The target is a VOC domain-containing protein from Bacillales, or possibly one domain of it: MKTPIQNRIHTIFIHVSDLKASAHWYADLLGQEVDLDDVTRPVHTIPVADYTSLTLDAGPEGEHKDIVPARFPIFNFHADDIHEAHGYVEGIGIEVVQPITSFDDFSFFTVKDPDGHLIMICTG

The starting design is a 91-residue minibinder: PLSPPETFAAFAVIAEEYARTRDSDALLDALLDVFDRAGLPDERATRRLVEKLENVARVGDEKGDSDEELAVHLEFTRRMGYLSLLRKAAQ

A model of the two together, with the target as the first chain:
Amino acid sequence: MKTPIQNRIHTIFIHVSDLKASAHWYADLLGQEVDLDDVTRPVHTIPVADYTSLTLDAGPEGEHKDIVPARFPIFNFHADDIHEAHGYVEGIGIEVVQPITSFDDFSFFTVKDPDGHLIMICTG
Amino acid sequence: PLSPPETFAAFAVIAEEYARTRDSDALLDALLDVFDRAGLPDERATRRLVEKLENVARVGDEKGDSDEELAVHLEFTRRMGYLSLLRKAAQ
């Protein structure tokens, strides 16, 4: 059956309290450069694939946002080699909050972003 | 047999109990029961899951995680193990 809705995620929105700090953190995680002078409220968009981006959303200047992270990861980033990815994040000072755990069909670990969002890195 | 929602509810209880007691034998018994009632008995995989959960707890203790934080990581790990078993059963 054909649908007019494309089977791809266009944007993942991440609510953040400090837009510049979060933009820097995600740029480090993904190995991207960021010019923090270009990072201004209300939002900053990070490309992650041809048709998919992360939009960090701090809201307009002067707005206070109560951020309540989901209890569990709601999406993940992929790595071909879980041990290389783990070494990378530790090497740049990102705390691993859940260690590498391997199942028959995938492995994963979890880190925490500046607002407490759980970010899963996985294989498979 | 347990439905997926009932199985997830049971995992939450198991996570909270283990985070409080650190009783690996009770953890194993509870997981064996839940997987059996869910129609997915696999003693070897369940023992391996307990080992993974023990490692998660060890790391959480080293980092100074609260019992609540640890319970989250334990529950997510068990959910991922359950998902892996469901995918194997569907093949």

The site centers on the target's stretch from Glu95 to Phe108, which runs through loops and strands, together with Met120 and a loop carrying Arg71, Phe72 and Pro73. It mixes aromatic rings with polar and charged groups, and the binder meets it with helices 3 and 4. All structures and binding outcomes here are computed from models, not measured. Each design makes one mutation in the parent, the best design so far.

The M80V variant, altered in helix 4, has a predicted affinity below the parent's. The binder's Met80 lies against the target's Phe103, Phe106 and Phe108. Valine still touches these rings, but being short and branched, it probably fills the space between them less well.

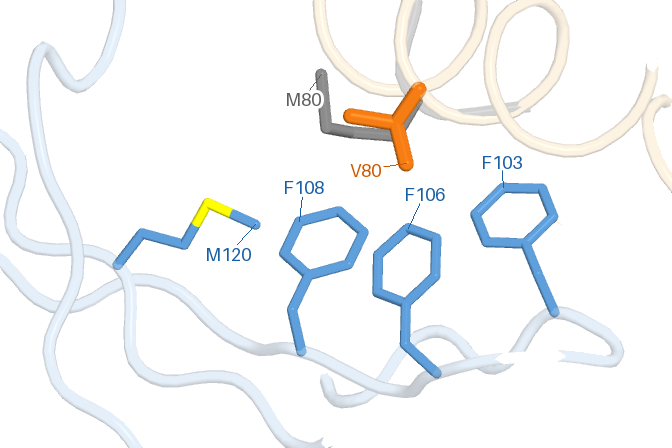
M80V beside the target's Phe103, Phe106, Phe108 and Met120, with the old side chain in gray, the new one in orange and target residues in blue. In every panel, a dashed line is a polar contact in that particular model; the discussion ignores those that don't recur across predictions.

H73E, also in helix 4, is expected to bind on par with the parent. Like histidine, glutamate rests against the target's Val97 and Gln98 and makes a backbone hydrogen bond to Gln98. The binder's Lys63 trades its salt bridge with target Glu95 for a hydrogen bond to the backbone of target Val97. With no clear gain, histidine stays.

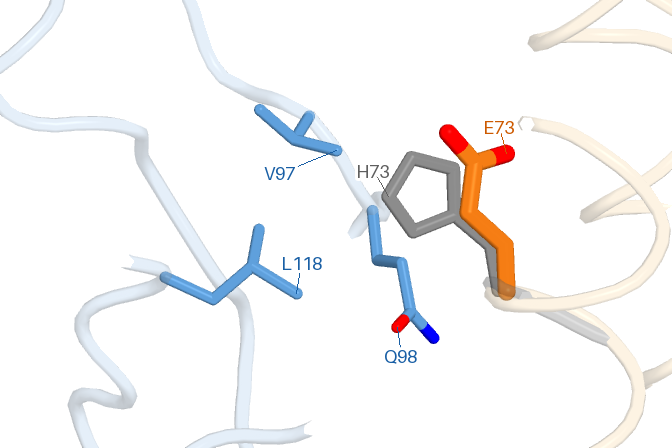
H73E with the target's Val97, Gln98 and Leu118.

With H73Y, modelled engagement fades sharply. The variant finds no reliable placement on the target, so its contacts are unknown. Tyrosine's larger ring may not fit where histidine sits.

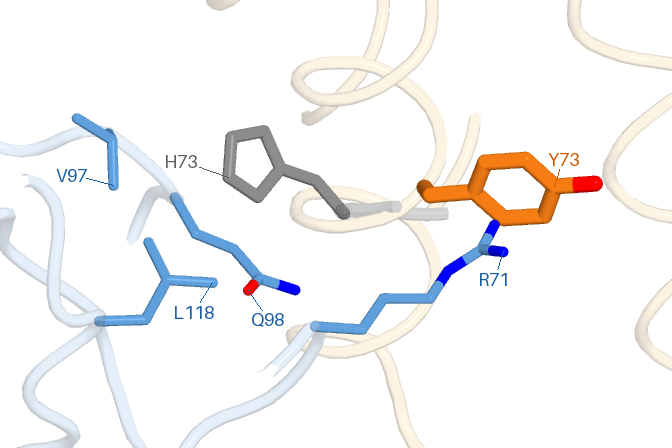
H73Y laid onto the parent's pose, near the target's Arg71, Val97, Gln98 and Leu118.

V56S, in helix 3, lowers predicted affinity. The binder's Val56 leans on the target's Pro99, whereas serine only grazes that proline and the neighboring Gln98. A small polar group is presumably a poor partner for proline's nonpolar ring.

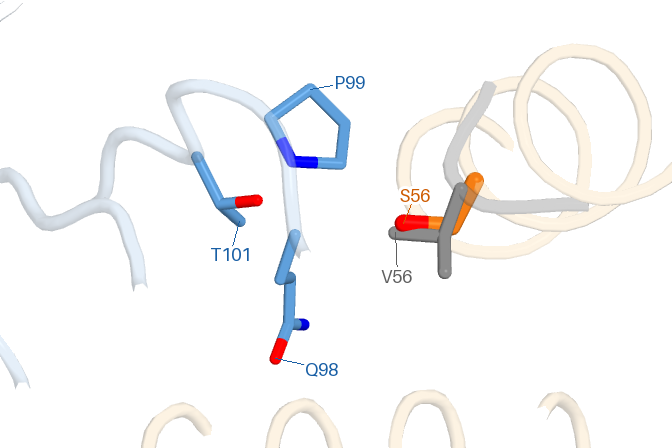
V56S with the target's Gln98, Pro99 and Thr101.

The H73V variant is expected to bind far more weakly than the parent. Again the model cannot place the binder with confidence. Valine is smaller than histidine, so bulk alone cannot explain this position's preferences, and polarity or shape may matter too.

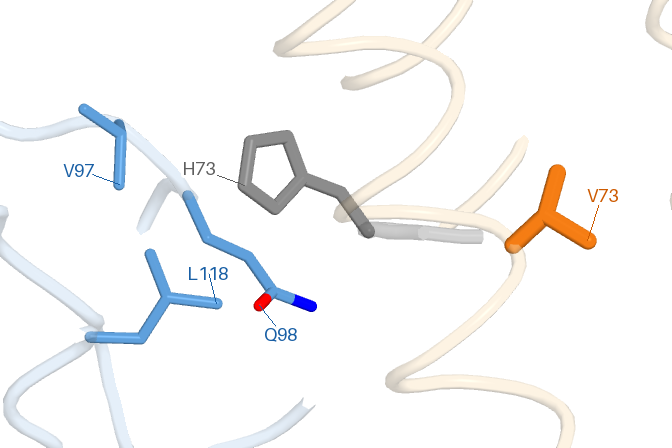
H73V overlaid on the parent's pose, with the target's Val97, Gln98 and Leu118.

E69M, in helix 4, causes a steep drop in computed engagement. The binder's Glu69 forms a salt bridge with the target's Lys112, which neutral methionine cannot make. The variant's binding geometry is uncertain, though, so the drop cannot be pinned on that bridge.

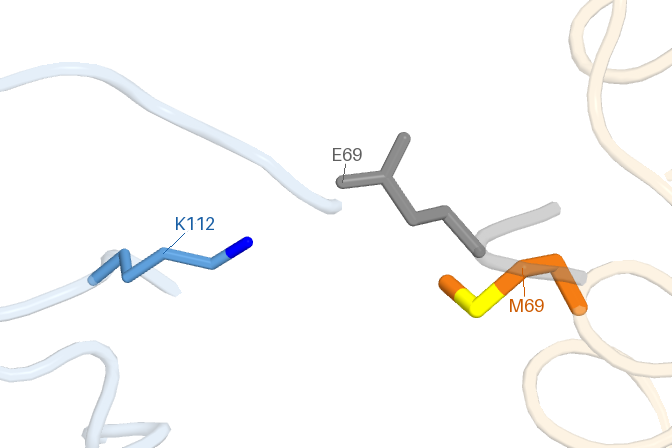
E69M and the target's Lys112.

The H73F variant's predicted affinity sinks far below the parent's. No trustworthy arrangement emerges to compare with histidine's contacts. Taken with tyrosine, valine and glutamate, this suggests that largely hydrophobic side chains suit the spot beside the target's Gln98 poorly.

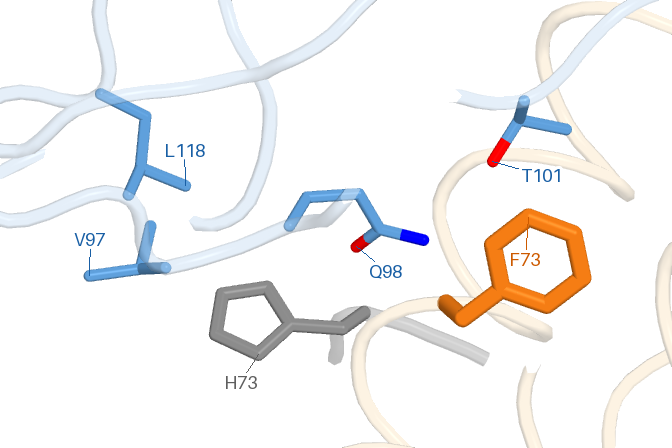
H73F with the target's Val97, Gln98, Thr101 and Leu118.

V59F, in helix 3, is predicted to bind more strongly than the parent. Valine reaches only the target's Pro99, while phenylalanine lies along Val96, Val97, Gln98 and Pro99, probably burying more of that loop. The binder's Glu69 loses its salt bridge with target Lys112, so that pairing appears dispensable here. V59F is carried forward.

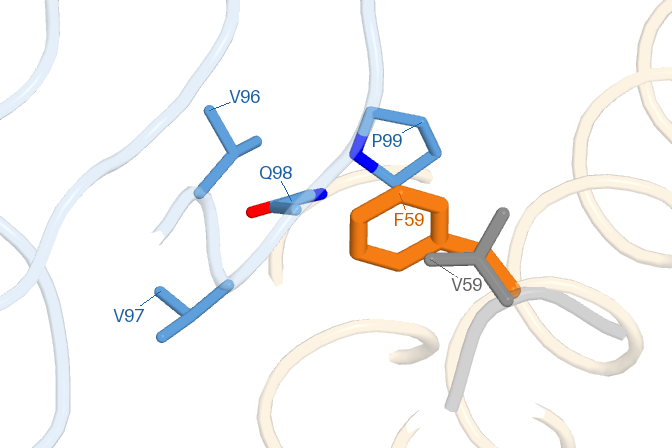
V59F beside the target's Val96, Val97, Gln98 and Pro99.

With F76Y, in helix 4, modelled engagement fades. Both rings nestle against the target's Phe72, Pro73, Phe108 and Met120. Since the partners are the same, the likely cost is putting a hydroxyl into greasy surroundings.

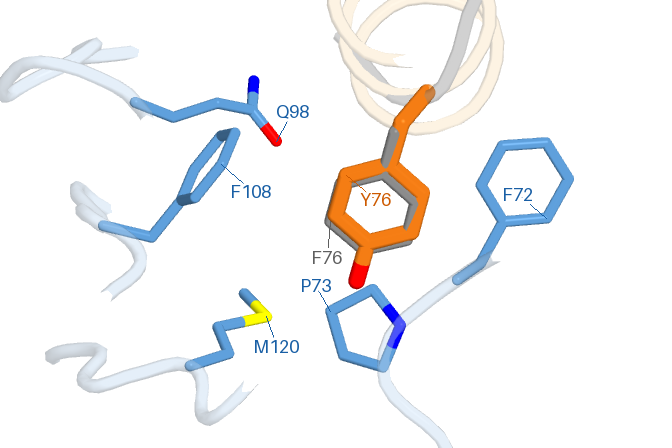
F76Y among the target's Phe72, Pro73, Gln98, Phe108 and Met120.

A10G, in helix 1, lifts predicted affinity above the parent's. Neither alanine nor glycine makes lasting contact with the target. Elsewhere, salt bridges disappear between binder Glu75 and target Arg71, and between binder Lys88 and target Asp104. The contacts do not explain the gain, but A10G joins V59F in the parent.

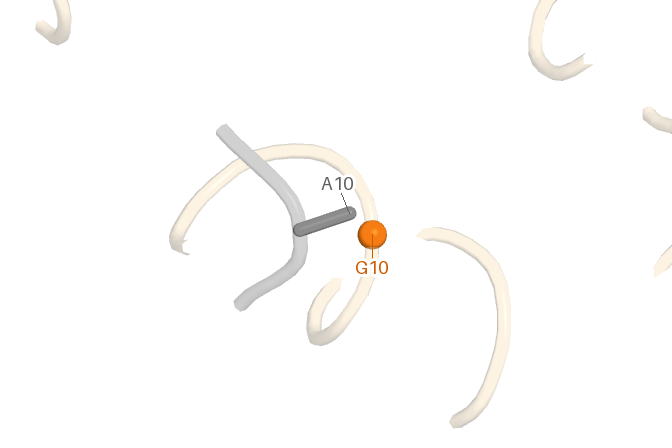
A10G, with no target residue close enough to draw.

The M80R variant is expected to show much weaker binding than the parent. Arginine reaches the same target rings as methionine: Phe103, Phe106 and Phe108. It has the length that valine lacks, but its charge is probably costly to bury in this aromatic cluster.

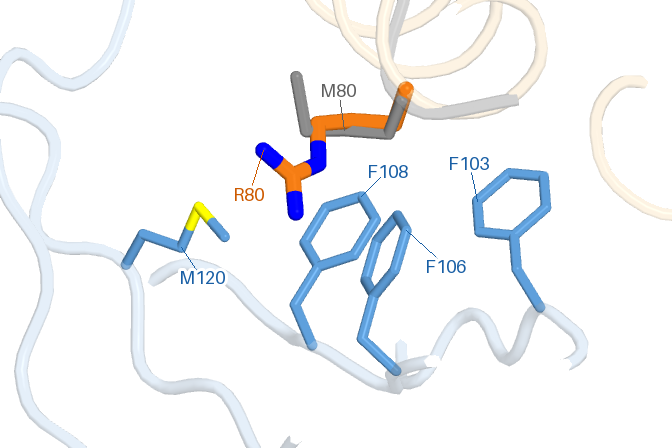
M80R with the target's Phe103, Phe106, Phe108 and Met120.

With L49I, in helix 3, computed engagement remains steady. Leucine sits against the target's Phe103, and isoleucine only brushes it. The looser contact may matter little because the binder's Lys52, Met80 and Ser84 also cover that ring. The parent keeps leucine.

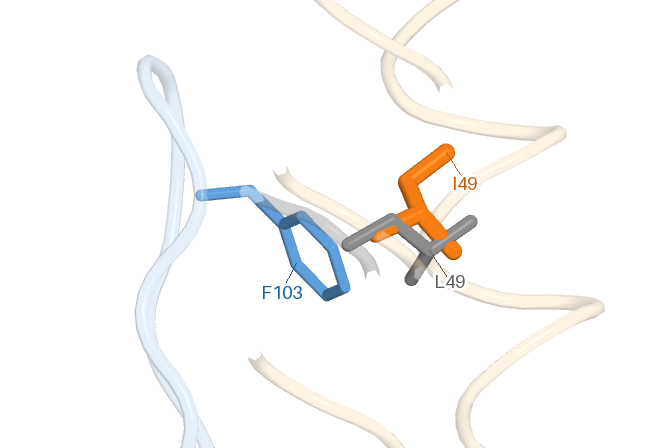
L49I and the target's Phe103.

R78M, in helix 4, raises predicted affinity. Neither side chain touches the target consistently, but the binder's Glu75 regains its salt bridge with target Arg71. Removing a nearby positive charge may free Glu75 to reach across, although the earlier gain with A10G came as this same bridge was lost. R78M is carried forward.

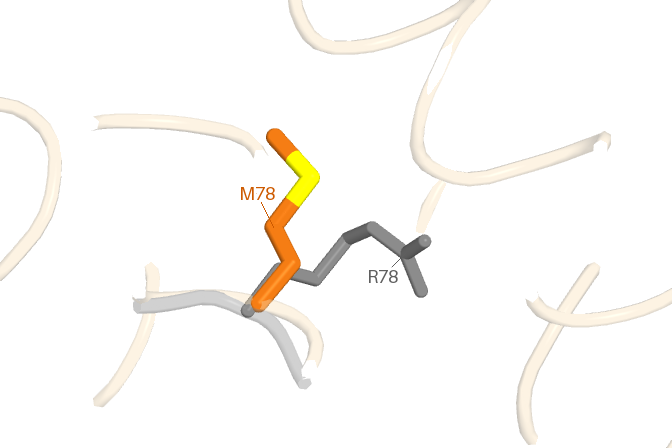
R78M, with no target residue within drawing range.

H73Q is expected to bind about as well as the parent. In this parent, histidine touches the target's Val97, Gln98 and Leu118, while glutamine touches only Gln98 and lacks the backbone hydrogen bond. Among other shifts, binder Arg48 gains a salt bridge with target Asp104, and binder Lys63 loses its bridge with target Glu95. As with glutamate, polar character seems to count for more than the exact contacts. Histidine stays.

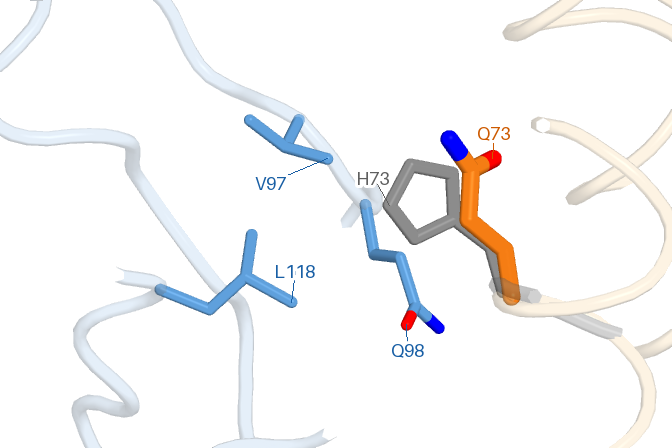
H73Q with the target's Val97, Gln98 and Leu118.

With T77I, in helix 4, modelled engagement weakens. Threonine hydrogen-bonds to the target's Gln98, and isoleucine gives that up to press against Thr101 and Phe108. The binder's His73 also swaps its backbone hydrogen bond to Gln98 for one through the side chain. The new packing apparently does not repay the loss of threonine's hydroxyl.

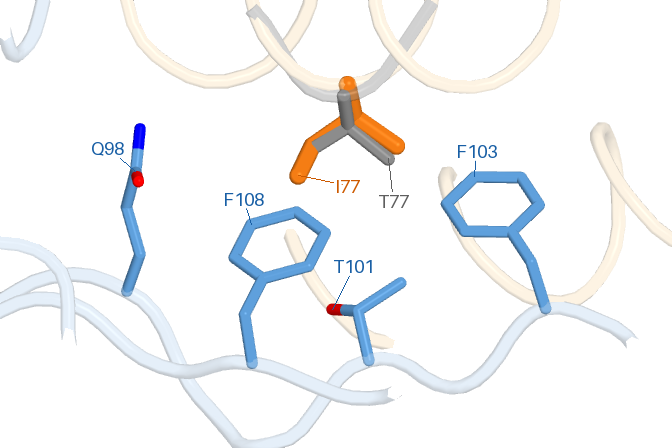
T77I with the target's Gln98, Thr101, Phe103 and Phe108.

R87N, further along helix 4, leaves predicted affinity level with the parent's. Arginine forms a salt bridge with the target's Asp105 and lies against Phe106, while asparagine simply hydrogen-bonds to Asp105. A neutral polar contact seems sufficient, but the mutation is not adopted.

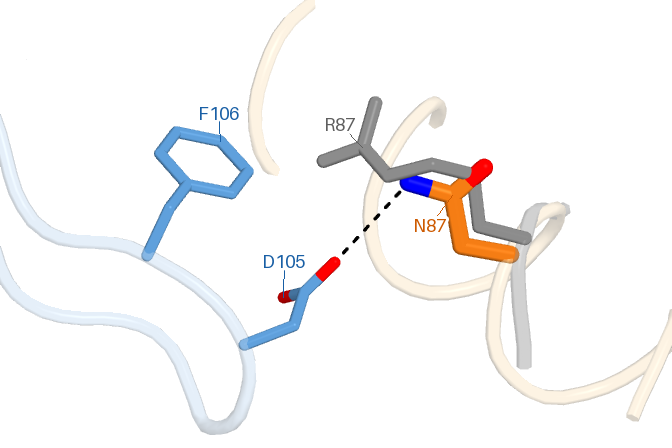
R87N with the target's Asp105 and Phe106.

The V56I variant is expected to show binding on par with the parent. Isoleucine keeps the contact with the target's Pro99 that serine mostly loses, which fits a need for nonpolar bulk here. The binder's His73 loses its backbone hydrogen bond to target Gln98 at no evident cost. Valine is retained.

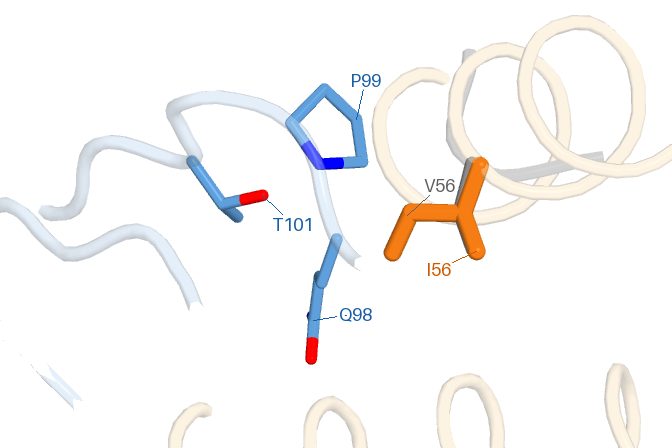
V56I with the target's Gln98, Pro99 and Thr101.

The best design overall is A10G+V59F+R78M, which has a confidently modelled interface and is predicted to bind far better than the start: PLSPPETFAGFAVIAEEYARTRDSDALLDALLDVFDRAGLPDERATRRLVEKLENVARFGDEKGDSDEELAVHLEFTMRMGYLSLLRKAAQ

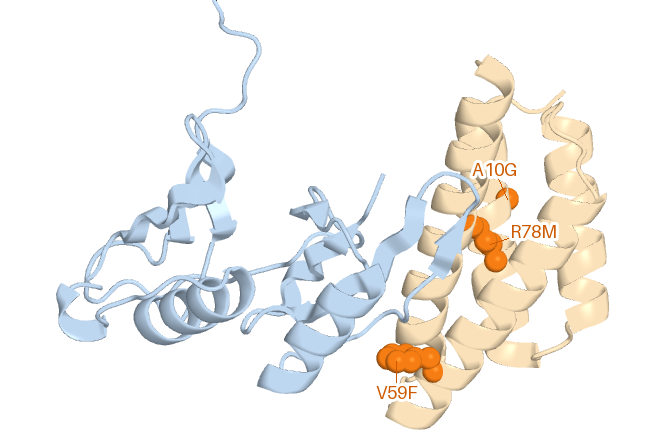
The whole final complex, with the target in pale blue, the binder in pale orange and the mutated positions 10, 59 and 78 as orange spheres.

The predictions favor a binder that covers this target's rings with well-fitted nonpolar side chains. On helix 4, that means Phe76 against the target's Phe72, Pro73, Phe108 and Met120, and a long, uncharged Met80 against its Phe103, Phe106 and Phe108. On helix 3, it means valine or isoleucine at 56 and a broad phenylalanine at 59, both on the target loop around Pro99.

Beside the target's Gln98, the preference turns polar: histidine, glutamate or glutamine at binder position 73, and a hydrogen-bonding threonine at 77. Binder positions 49 and 87 are more forgiving, and individual salt bridges come and go without tracking the outcome. The binder's Gly10 and Met78 are favored without steady target contact, for reasons that remain uncertain.

The predictions argue most strongly against tyrosine, phenylalanine or valine at binder position 73, arginine at 80 and methionine at 69. They also disfavor shortening 80 to valine, adding a hydroxyl at 76, and using serine at 56 or isoleucine at 77.